# Redesigning a minibinder for a Pseudomonas tail fiber assembly protein

The target is a tail fiber assembly protein from Pseudomonas.

Target sequence: MSEYKPAYSYFTNPDDGQVYAYDAEQLDLGCGADMVPLTGKKLEAFLNPKPTQAQVRAWNEAEQVFRNDEASKIMTPLLVSLQLGDATEEETAKAKAWQALCRALQTVDLTAQSPAWPDKPDI

Starting binder: GKLYHLELNPSNVNFDDEKHEIKAPLYVGDEKIEVEVKIDKYGIYEIKFPDGEIERGFTNRIYIIEFYRD

This is the structural model for those sequences.
Amino acid sequence: MSEYKPAYSYFTNPDDGQVYAYDAEQLDLGCGADMVPLTGKKLEAFLNPKPTQAQVRAWNEAEQVFRNDEASKIMTPLLVSLQLGDATEEETAKAKAWQALCRALQTVDLTAQSPAWPDKPDI
Amino acid sequence: GKLYHLELNPSNVNFDDEKHEIKAPLYVGDEKIEVEVKIDKYGIYEIKFPDGEIERGFTNRIYIIEFYRD
Repeated sequence: MSEYKPAYSYFTNPDDGQVYAYDAEQLDLGCGADMVPLTGKKLEAFLNPKPTQAQVRAWNEAEQVFRNDEASKIMTPLLVSLQLGDATEEETAKAKAWQALCRALQTVDLTAQSPAWPDKPDI
Repeated sequence: GKLYHLELNPSNVNFDDEKHEIKAPLYVGDEKIEVEVKIDKYGIYEIKFPDGEIERGFTNRIYIIEFYRD
């Protein structure tokens, strides 16, 4: 269960059909008094809309970019060691593993609600 | 981990805009922490803690962000 107090009380204004949110101080000042409280399942539906296809794709694209950037940060010093000819066997194996991740990331279906993200290397 | 909870005020967030940068209270247990929130029209967010740590994620609850963190 929640360990926090909700920050706002929610209301639907019948004049414009929009949702308004007020904190305790605003409620004490009379905000929401002429409006309809939004609670229960109606509030949950307002706060938890189904994700659109555009949102799902945007989320997946952002996740792919993030995972590529993470791998790149790990790989950059390893590539320097490889370029200089003094990479250890461990550094070489790590670079190969993270590059394989980057390759797998390119095949992920960005339109899926639950994409099959490749596992990160242990190394 | 502890559950962190943040609520954005629907009156102050216009999702026709590309991004929002706002300060908001982040609740954890009985405490609240003032954080900087960046969130876009797709619900992709970054929360910057006072110490500079960043929490990234997505929310389909476009006014509610919840996550677990140590």

All structures here, and all verdicts on whether a change helps binding, are computed rather than measured.

## Trial 1: E7D, Y42N

Where does the E7D/Y42N variant land relative to the starting binder?

Prediction: Above it. In the binder's first strand, E7 reaches target P6, A7, Y8 and Y10, while the shorter D7 engages only Y8, through packing and a hydrogen bond. Binder loop residue N42 gives up the tyrosine's packing against target A54 and Q55 but keeps A58 and the backbone hydrogen bonds to Q55 and W59. These trimmed contacts don't readily explain the gain. The variant becomes the parent, the best design so far, on which further changes are made.

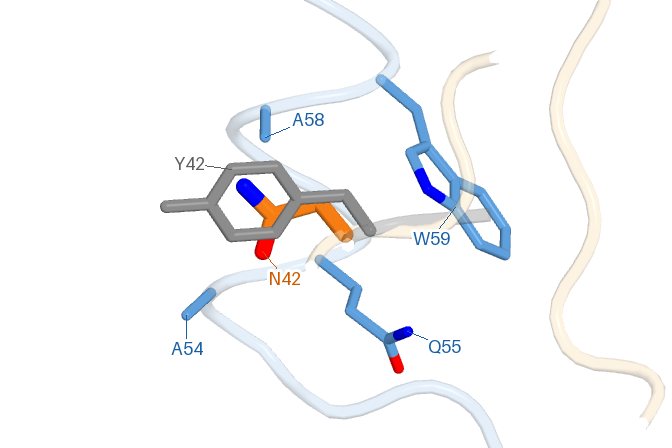
Binder Y42N beside target A54, Q55, A58 and W59, with the old side chain gray, the new one orange and target residues blue. Throughout, dashed lines are the polar contacts of just the one model drawn; the description keeps to bonds found in a majority of the models.

## Trial 2: N9V, P10H, I62V, I65F

Do N9V, P10H, I62V and I65F damage binding?

Prediction: They don't; binding improves. Binder V9 trades a hydrogen bond to the backbone of target A21 for packing against that residue, and still touches Y8, so a small nonpolar side chain may suit this patch. Binder V62 keeps the isoleucine's contacts with target F46, L47 and P49. The binder's H10 only grazes the target, and F65 makes no lasting contact. All four changes carry forward.

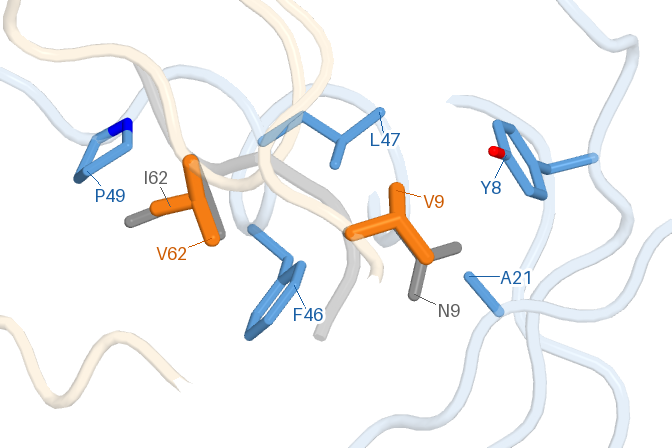
Binder I62V and N9V with target Y8, A21, F46, L47 and P49.

## Trial 3: I44F, N60Y, V62Y, Y63M

Do I44F, N60Y, V62Y and Y63M strengthen or weaken the complex?

Prediction: They weaken it greatly, leaving no reliable bound structure. In the parent, I44 and N60 both lie against target W59, while V62 and Y63 meet target F46. Three new aromatic rings may crowd these surfaces, though no single change can be blamed. The parent stays.

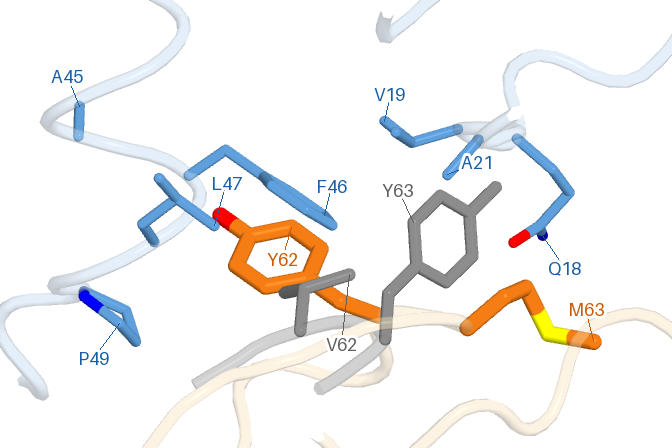
Binder Y63M and V62Y near target V19, A21, F46, L47 and P49.

## Trial 4: H10M, K32F, F58Y, N60Q

Is the H10M/K32F/F58Y/N60Q variant the better binder?

Prediction: No, it is worse. K32F removes a salt bridge to target E3, and N60Q loses a hydrogen bond to the backbone of target P49. Binder Y58 gains hydrogen bonds to target E63, M10 stays peripheral, and the whole binder shifts. The new bonds apparently don't repay the losses, and the changes are dropped.

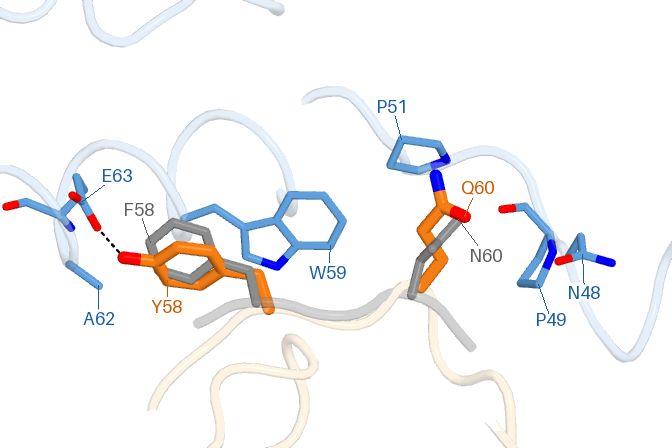
Binder F58Y and N60Q among target P49, P51, W59, A62 and E63.

## Trial 5: Y27K, E31D, F58L, R61Y

If we make Y27K, E31D, F58L and R61Y, do we lose affinity?

Prediction: Yes, affinity falls sharply, and the binder's placement becomes uncertain. Two of the parent's aromatic contacts are removed together: Y27 along target E3 to P6, and F58 against target W59, A62 and E63. Binder R61's hydrogen bond to target N48 may also matter, while E31 has little contact to lose. Nothing carries forward.

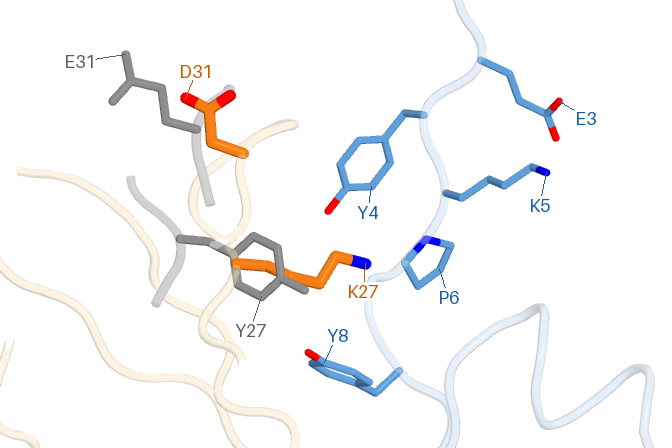
Binder Y27K and E31D beside target E3, Y4, K5, P6 and Y8.

## Trial 6: D30F, K41S

Where does the D30F/K41S variant land relative to the parent?

Prediction: Below it. Binder loop residue D30 hydrogen-bonds to target S2 and pairs its backbone with that of E3. Phenylalanine merely rests against E3, and binder K32 loses its salt bridge too. Binder position 41 only skims target Q55 either way, so the disrupted polar network is the likelier cause. The parent stands.

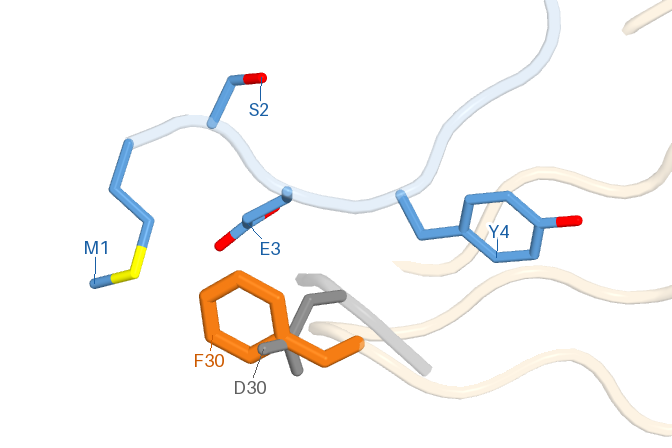
Binder D30F with target M1, S2, E3 and Y4.

## Trial 7: Y27L, D30E

Do Y27L and D30E damage binding?

Prediction: They do; binding suffers. Binder L27 reaches only target Y4 and P6, where tyrosine also covers E3 and K5. Binder E30 keeps the charge but loses the hydrogen bonds, and K32 again lets go of target E3. The hold on the target's N-terminus seems to loosen, and neither change is kept.

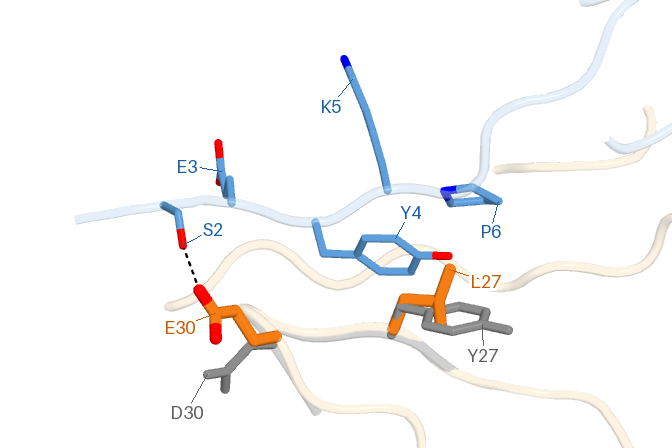
Binder Y27L and D30E along target S2 to P6.

## Trial 8: H5Q

Does H5Q strengthen or weaken the complex?

Prediction: It strengthens it. In the binder's first strand, glutamine lies against target K5 as histidine does, and binder I64 now touches that lysine as well. A flexible, neutral amide may accommodate it better, although the contacts differ too little to be sure. Q5 joins the parent.

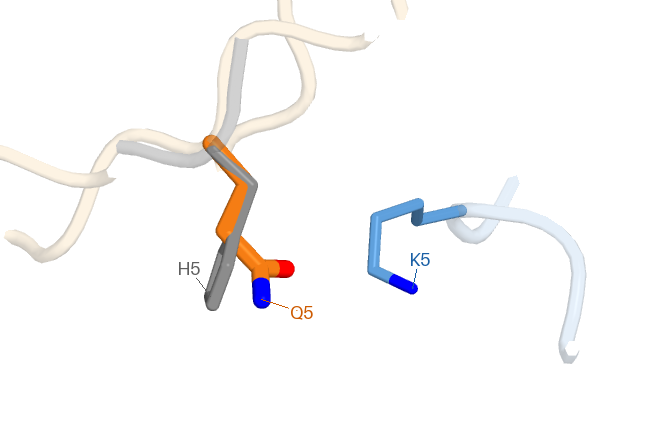
Binder H5Q next to target K5.

## Trial 9: D30L, R56Q, N60H, I64L

Is the D30L/R56Q/N60H/I64L variant the better binder?

Prediction: No, it is far worse, with no dependable model of the complex. The parent's D30 hydrogen-bonds to target S2, and its N60 to target N48 and P49. Its R56 rests on target F66, and its I64 on target K5 and Y8. Disturbing two polar anchors at once plausibly contributes. The parent is unchanged.

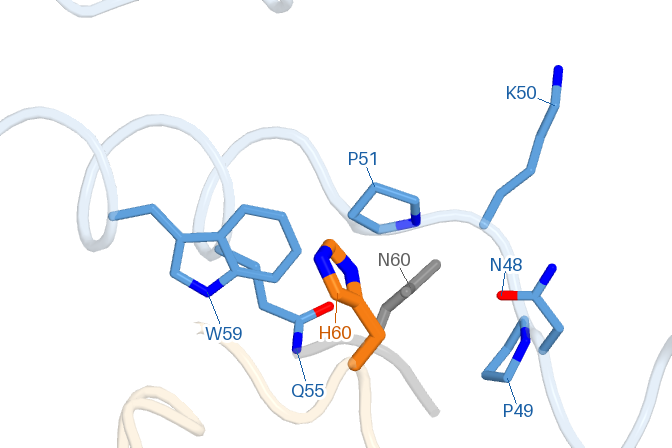
Binder N60H, laid onto the parent's pose, near target N48, P49, P51 and W59.

## Trial 10: T59S, R61A, V62P, Y63F

If we make T59S, R61A, V62P and Y63F, do we lose affinity?

Prediction: No, we gain it. All four sit in one binder loop. Without a hydroxyl, F63 loses a hydrogen bond to the backbone of target V19, but it nestles against V19 and A21 as well as Y10 and F46. Binder P62 keeps its packing with target F46 and L47 while giving up a backbone hydrogen bond. Binder S59 and A61 hardly touch the target. Fuller nonpolar packing and a stiffer loop could explain the gain, and the whole set carries forward.

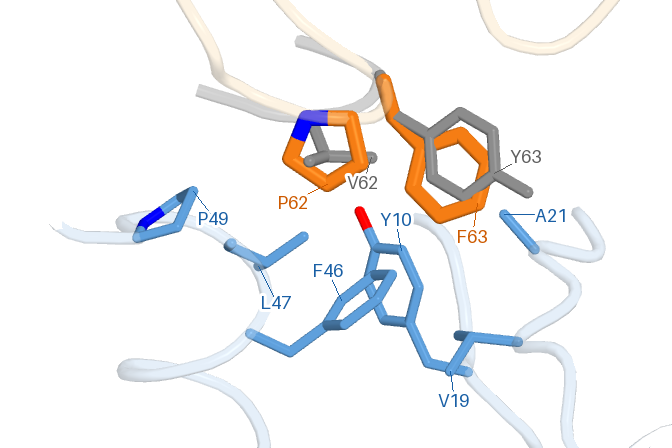
Binder Y63F and V62P with target Y10, V19, A21, F46, L47 and P49.

## Trial 11: Y27D

Where does the Y27D variant land relative to the parent?

Prediction: Below it. The tyrosine in the binder's second strand spans target E3 to P6, whereas aspartate makes no stable contact. Binder D30 also loses its hydrogen bonds to target S2 and E3, suggesting that the ring positions the target's N-terminus for its neighbors. Y27 stays.

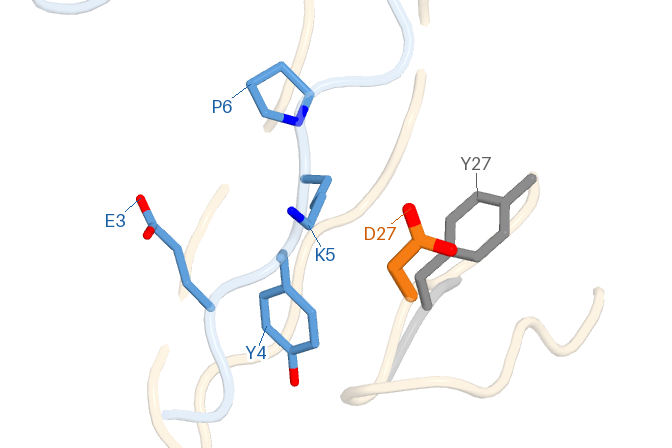
Binder Y27D beside target E3, Y4, K5 and P6.

## Trial 12: I64L

Does I64L damage binding?

Prediction: It doesn't; binding is about the same. Either isomer in the binder's sixth strand leans on target K5, and binder P62 picks up a contact with target P49. Where the side chain branches seems to matter little here. With no clear gain, the parent keeps I64.

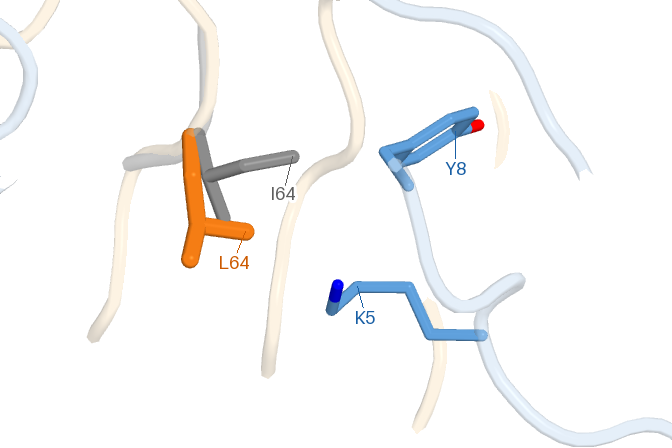
Binder I64L near target K5 and Y8.

## Trial 13: G29L, F58E

Do G29L and F58E strengthen or weaken the complex?

Prediction: They weaken it severely, and no convincing binding mode emerges. F58E puts a charge where a ring meets target W59, probably a poor exchange. Binder G29 only brushes target E3 and Y4, but replacing a loop glycine could distort the neighboring binder D30. Both changes are discarded.

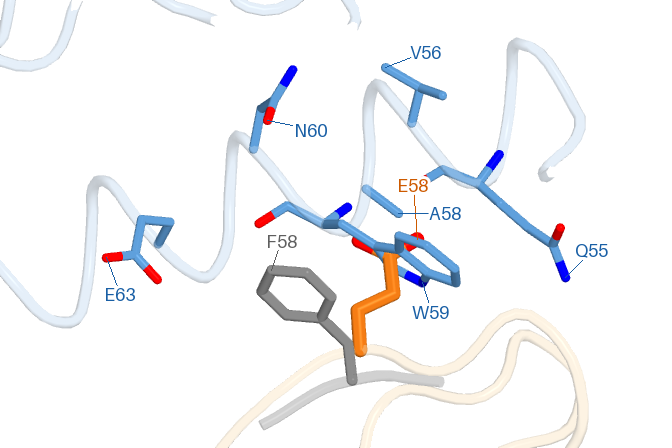
Binder F58E, laid onto the parent's pose, near target Q55, A58, W59 and E63.

## Trial 14: D30Q, R56V, N60T, A61Y

Is the D30Q/R56V/N60T/A61Y variant the better binder?

Prediction: No, it is much worse. The clearest loss is at binder position 56, where valine falls short of target F66. Binder Q30 preserves the aspartate's contacts, T60 keeps a hydrogen bond to target P49 but not K50, and binder Y61 stays marginal. The contacts only partly explain so large a drop. The parent remains.

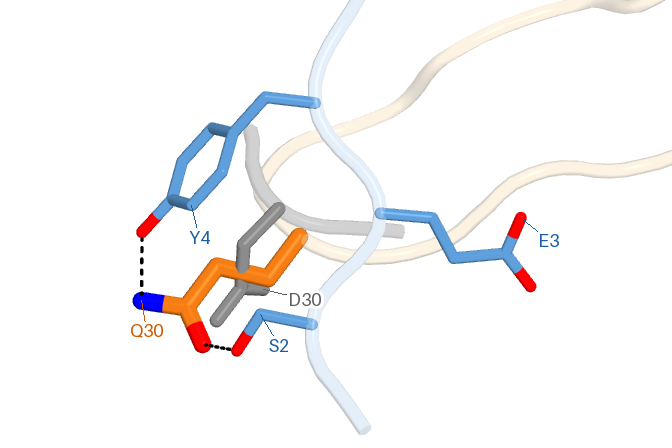
Binder D30Q with target S2, E3 and Y4.

## Trial 15: Y27K, N42S, P62F, F63M

If we make Y27K, N42S, P62F and F63M, do we lose affinity?

Prediction: Yes, a great deal, and the complex cannot be modelled with confidence. The binder loses one ring along the target's N-terminus and another against target Y10, V19, A21 and F46. That may be enough, though the changes facing target A58 and L47 could add to the cost. None is kept.

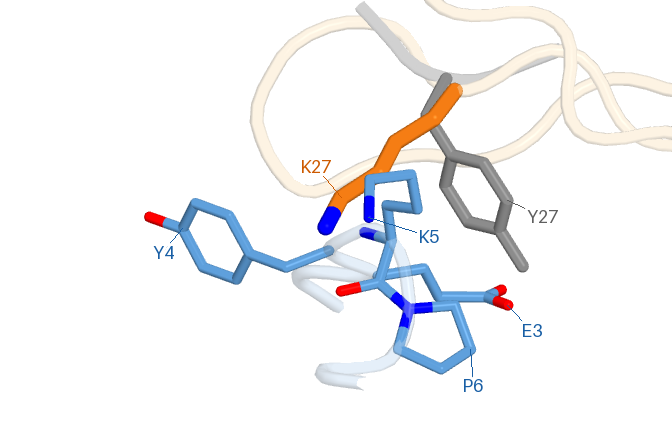
Binder Y27K, laid onto the parent's pose, beside target E3 to P6.

## Trial 16: D30E, I44V, R56Q, S59R

Where does the D30E/I44V/R56Q/S59R variant land relative to the parent?

Prediction: Far below it. The binder's smaller V44 no longer reaches target A58, and its F63 slips off target A21. Yet binder E30 holds the hydrogen bonds this time, Q56 still meets target F66, and R59 scarcely touches target W59. These modest losses don't account for the size of the fall. The parent stays.

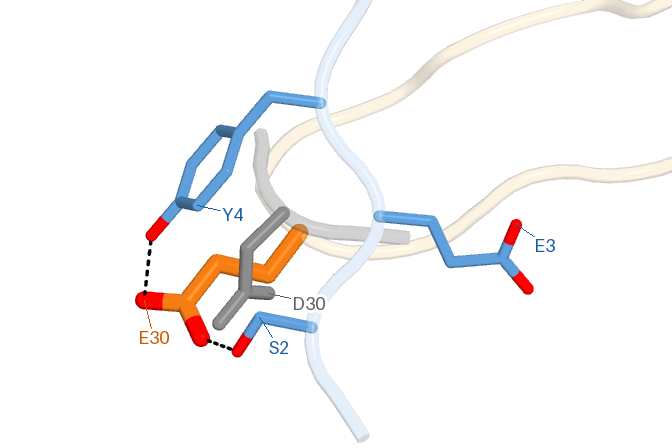
Binder D30E with target S2, E3 and Y4.

## Trial 17: Q5V, Y27M, I44V, R56E

Do Q5V, Y27M, I44V and R56E damage binding?

Prediction: They do; binding suffers badly. Binder V5 leaves target K5, M27 covers only target Y4 and P6, and binder D30 again loses its hydrogen bonds. On the target helix, binder V44 retains only A62, though E56 still touches F66. Thinner packing in both regions is the likely cause, and the variant is set aside.

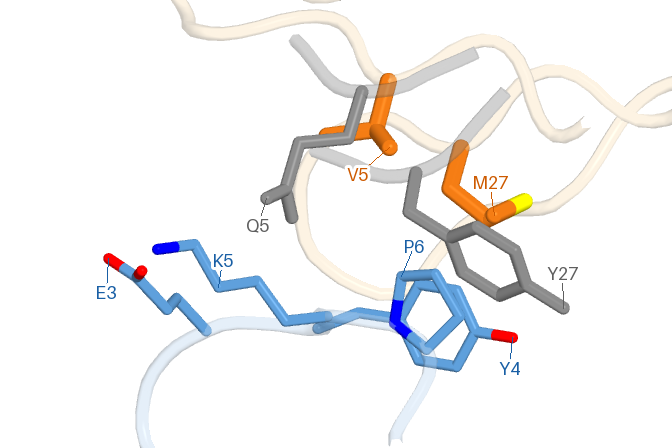
Binder Y27M and Q5V along target E3, Y4, K5 and P6.

## Trial 18: E31K

Does E31K strengthen or weaken the complex?

Prediction: It does neither. A positive charge near target E3 might look attractive, but this position in the binder's third strand makes only glancing contact with either side chain, and no salt bridge forms. The parent keeps E31.

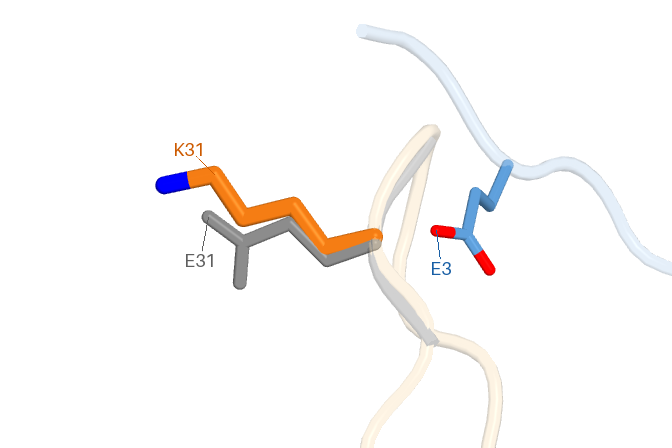
Binder E31K near target E3.

## Trial 19: Q5H, I44P, S59V, F63Y

Is the Q5H/I44P/S59V/F63Y variant the better binder?

Prediction: No, it is far worse, and its position on the target is unresolved. Proline probably disrupts the binder's fourth strand, where I44 meets target A58, W59 and A62. Q5H undoes an earlier gain, F63Y returns a hydroxyl to a largely nonpolar patch, and S59V alters a marginal contact. The parent is retained.

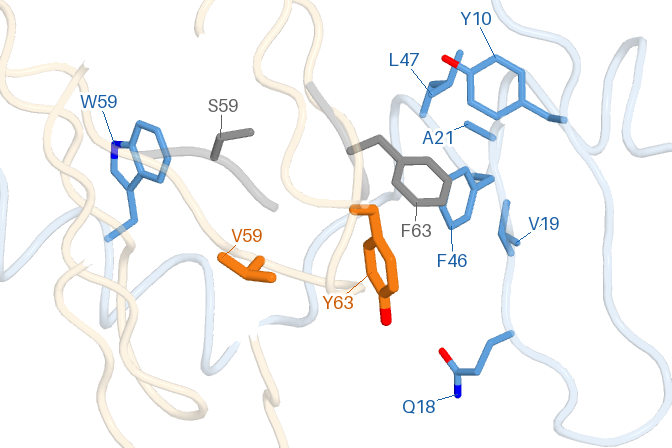
Binder F63Y and S59V with target Y10, V19, A21, F46 and W59.

## The best design

The design from trial 10, which includes the changes from trials 1, 2 and 8, is predicted to bind far better than the start, and its interface is modelled with confidence.

Final binder: GKLYQLDLVHSNVNFDDEKHEIKAPLYVGDEKIEVEVKIDKNGIYEIKFPDGEIERGFSNAPFIFEFYRD

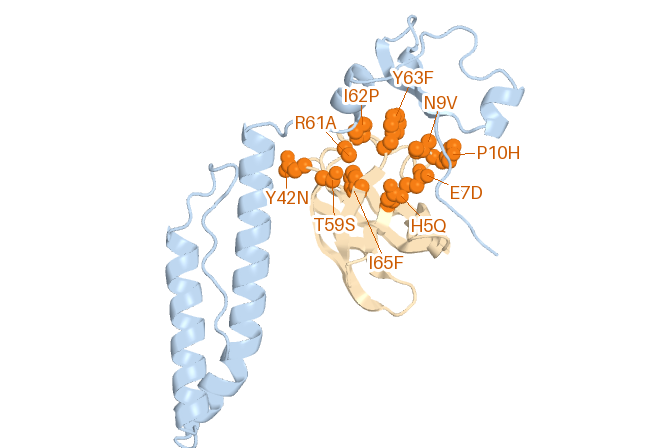
The final complex, with the target pale blue, the binder pale orange and side chains that differ from the start as orange spheres.

## What this target wants

Along the target's N-terminus, the predictions favor tyrosine at binder position 27, supported by hydrogen bonds from binder D30 and a salt bridge from K32 to target E3. Every variant replacing one of these fares worse, though only Y27 is changed alone. Beside target K5, they prefer glutamine to histidine at binder position 5 and accept isoleucine or leucine at 64. The binder's short D7 and V9 cover target Y8.

On the patch formed by target Y10, V19, A21, F46 and L47, they favor nonpolar packing from binder F63 and P62, which arrive within one set of changes. Around target W59, they favor the binder's hydrophobic I44 and F58, flanked by the small, polar N42 and N60, with the long R56 reaching target F66.

The predictions argue against losing the rings at binder positions 27 and 58 or resizing I44 and N60, although most of that evidence comes from combined changes. Reversing the peripheral charge at binder position 31 offers no expected benefit.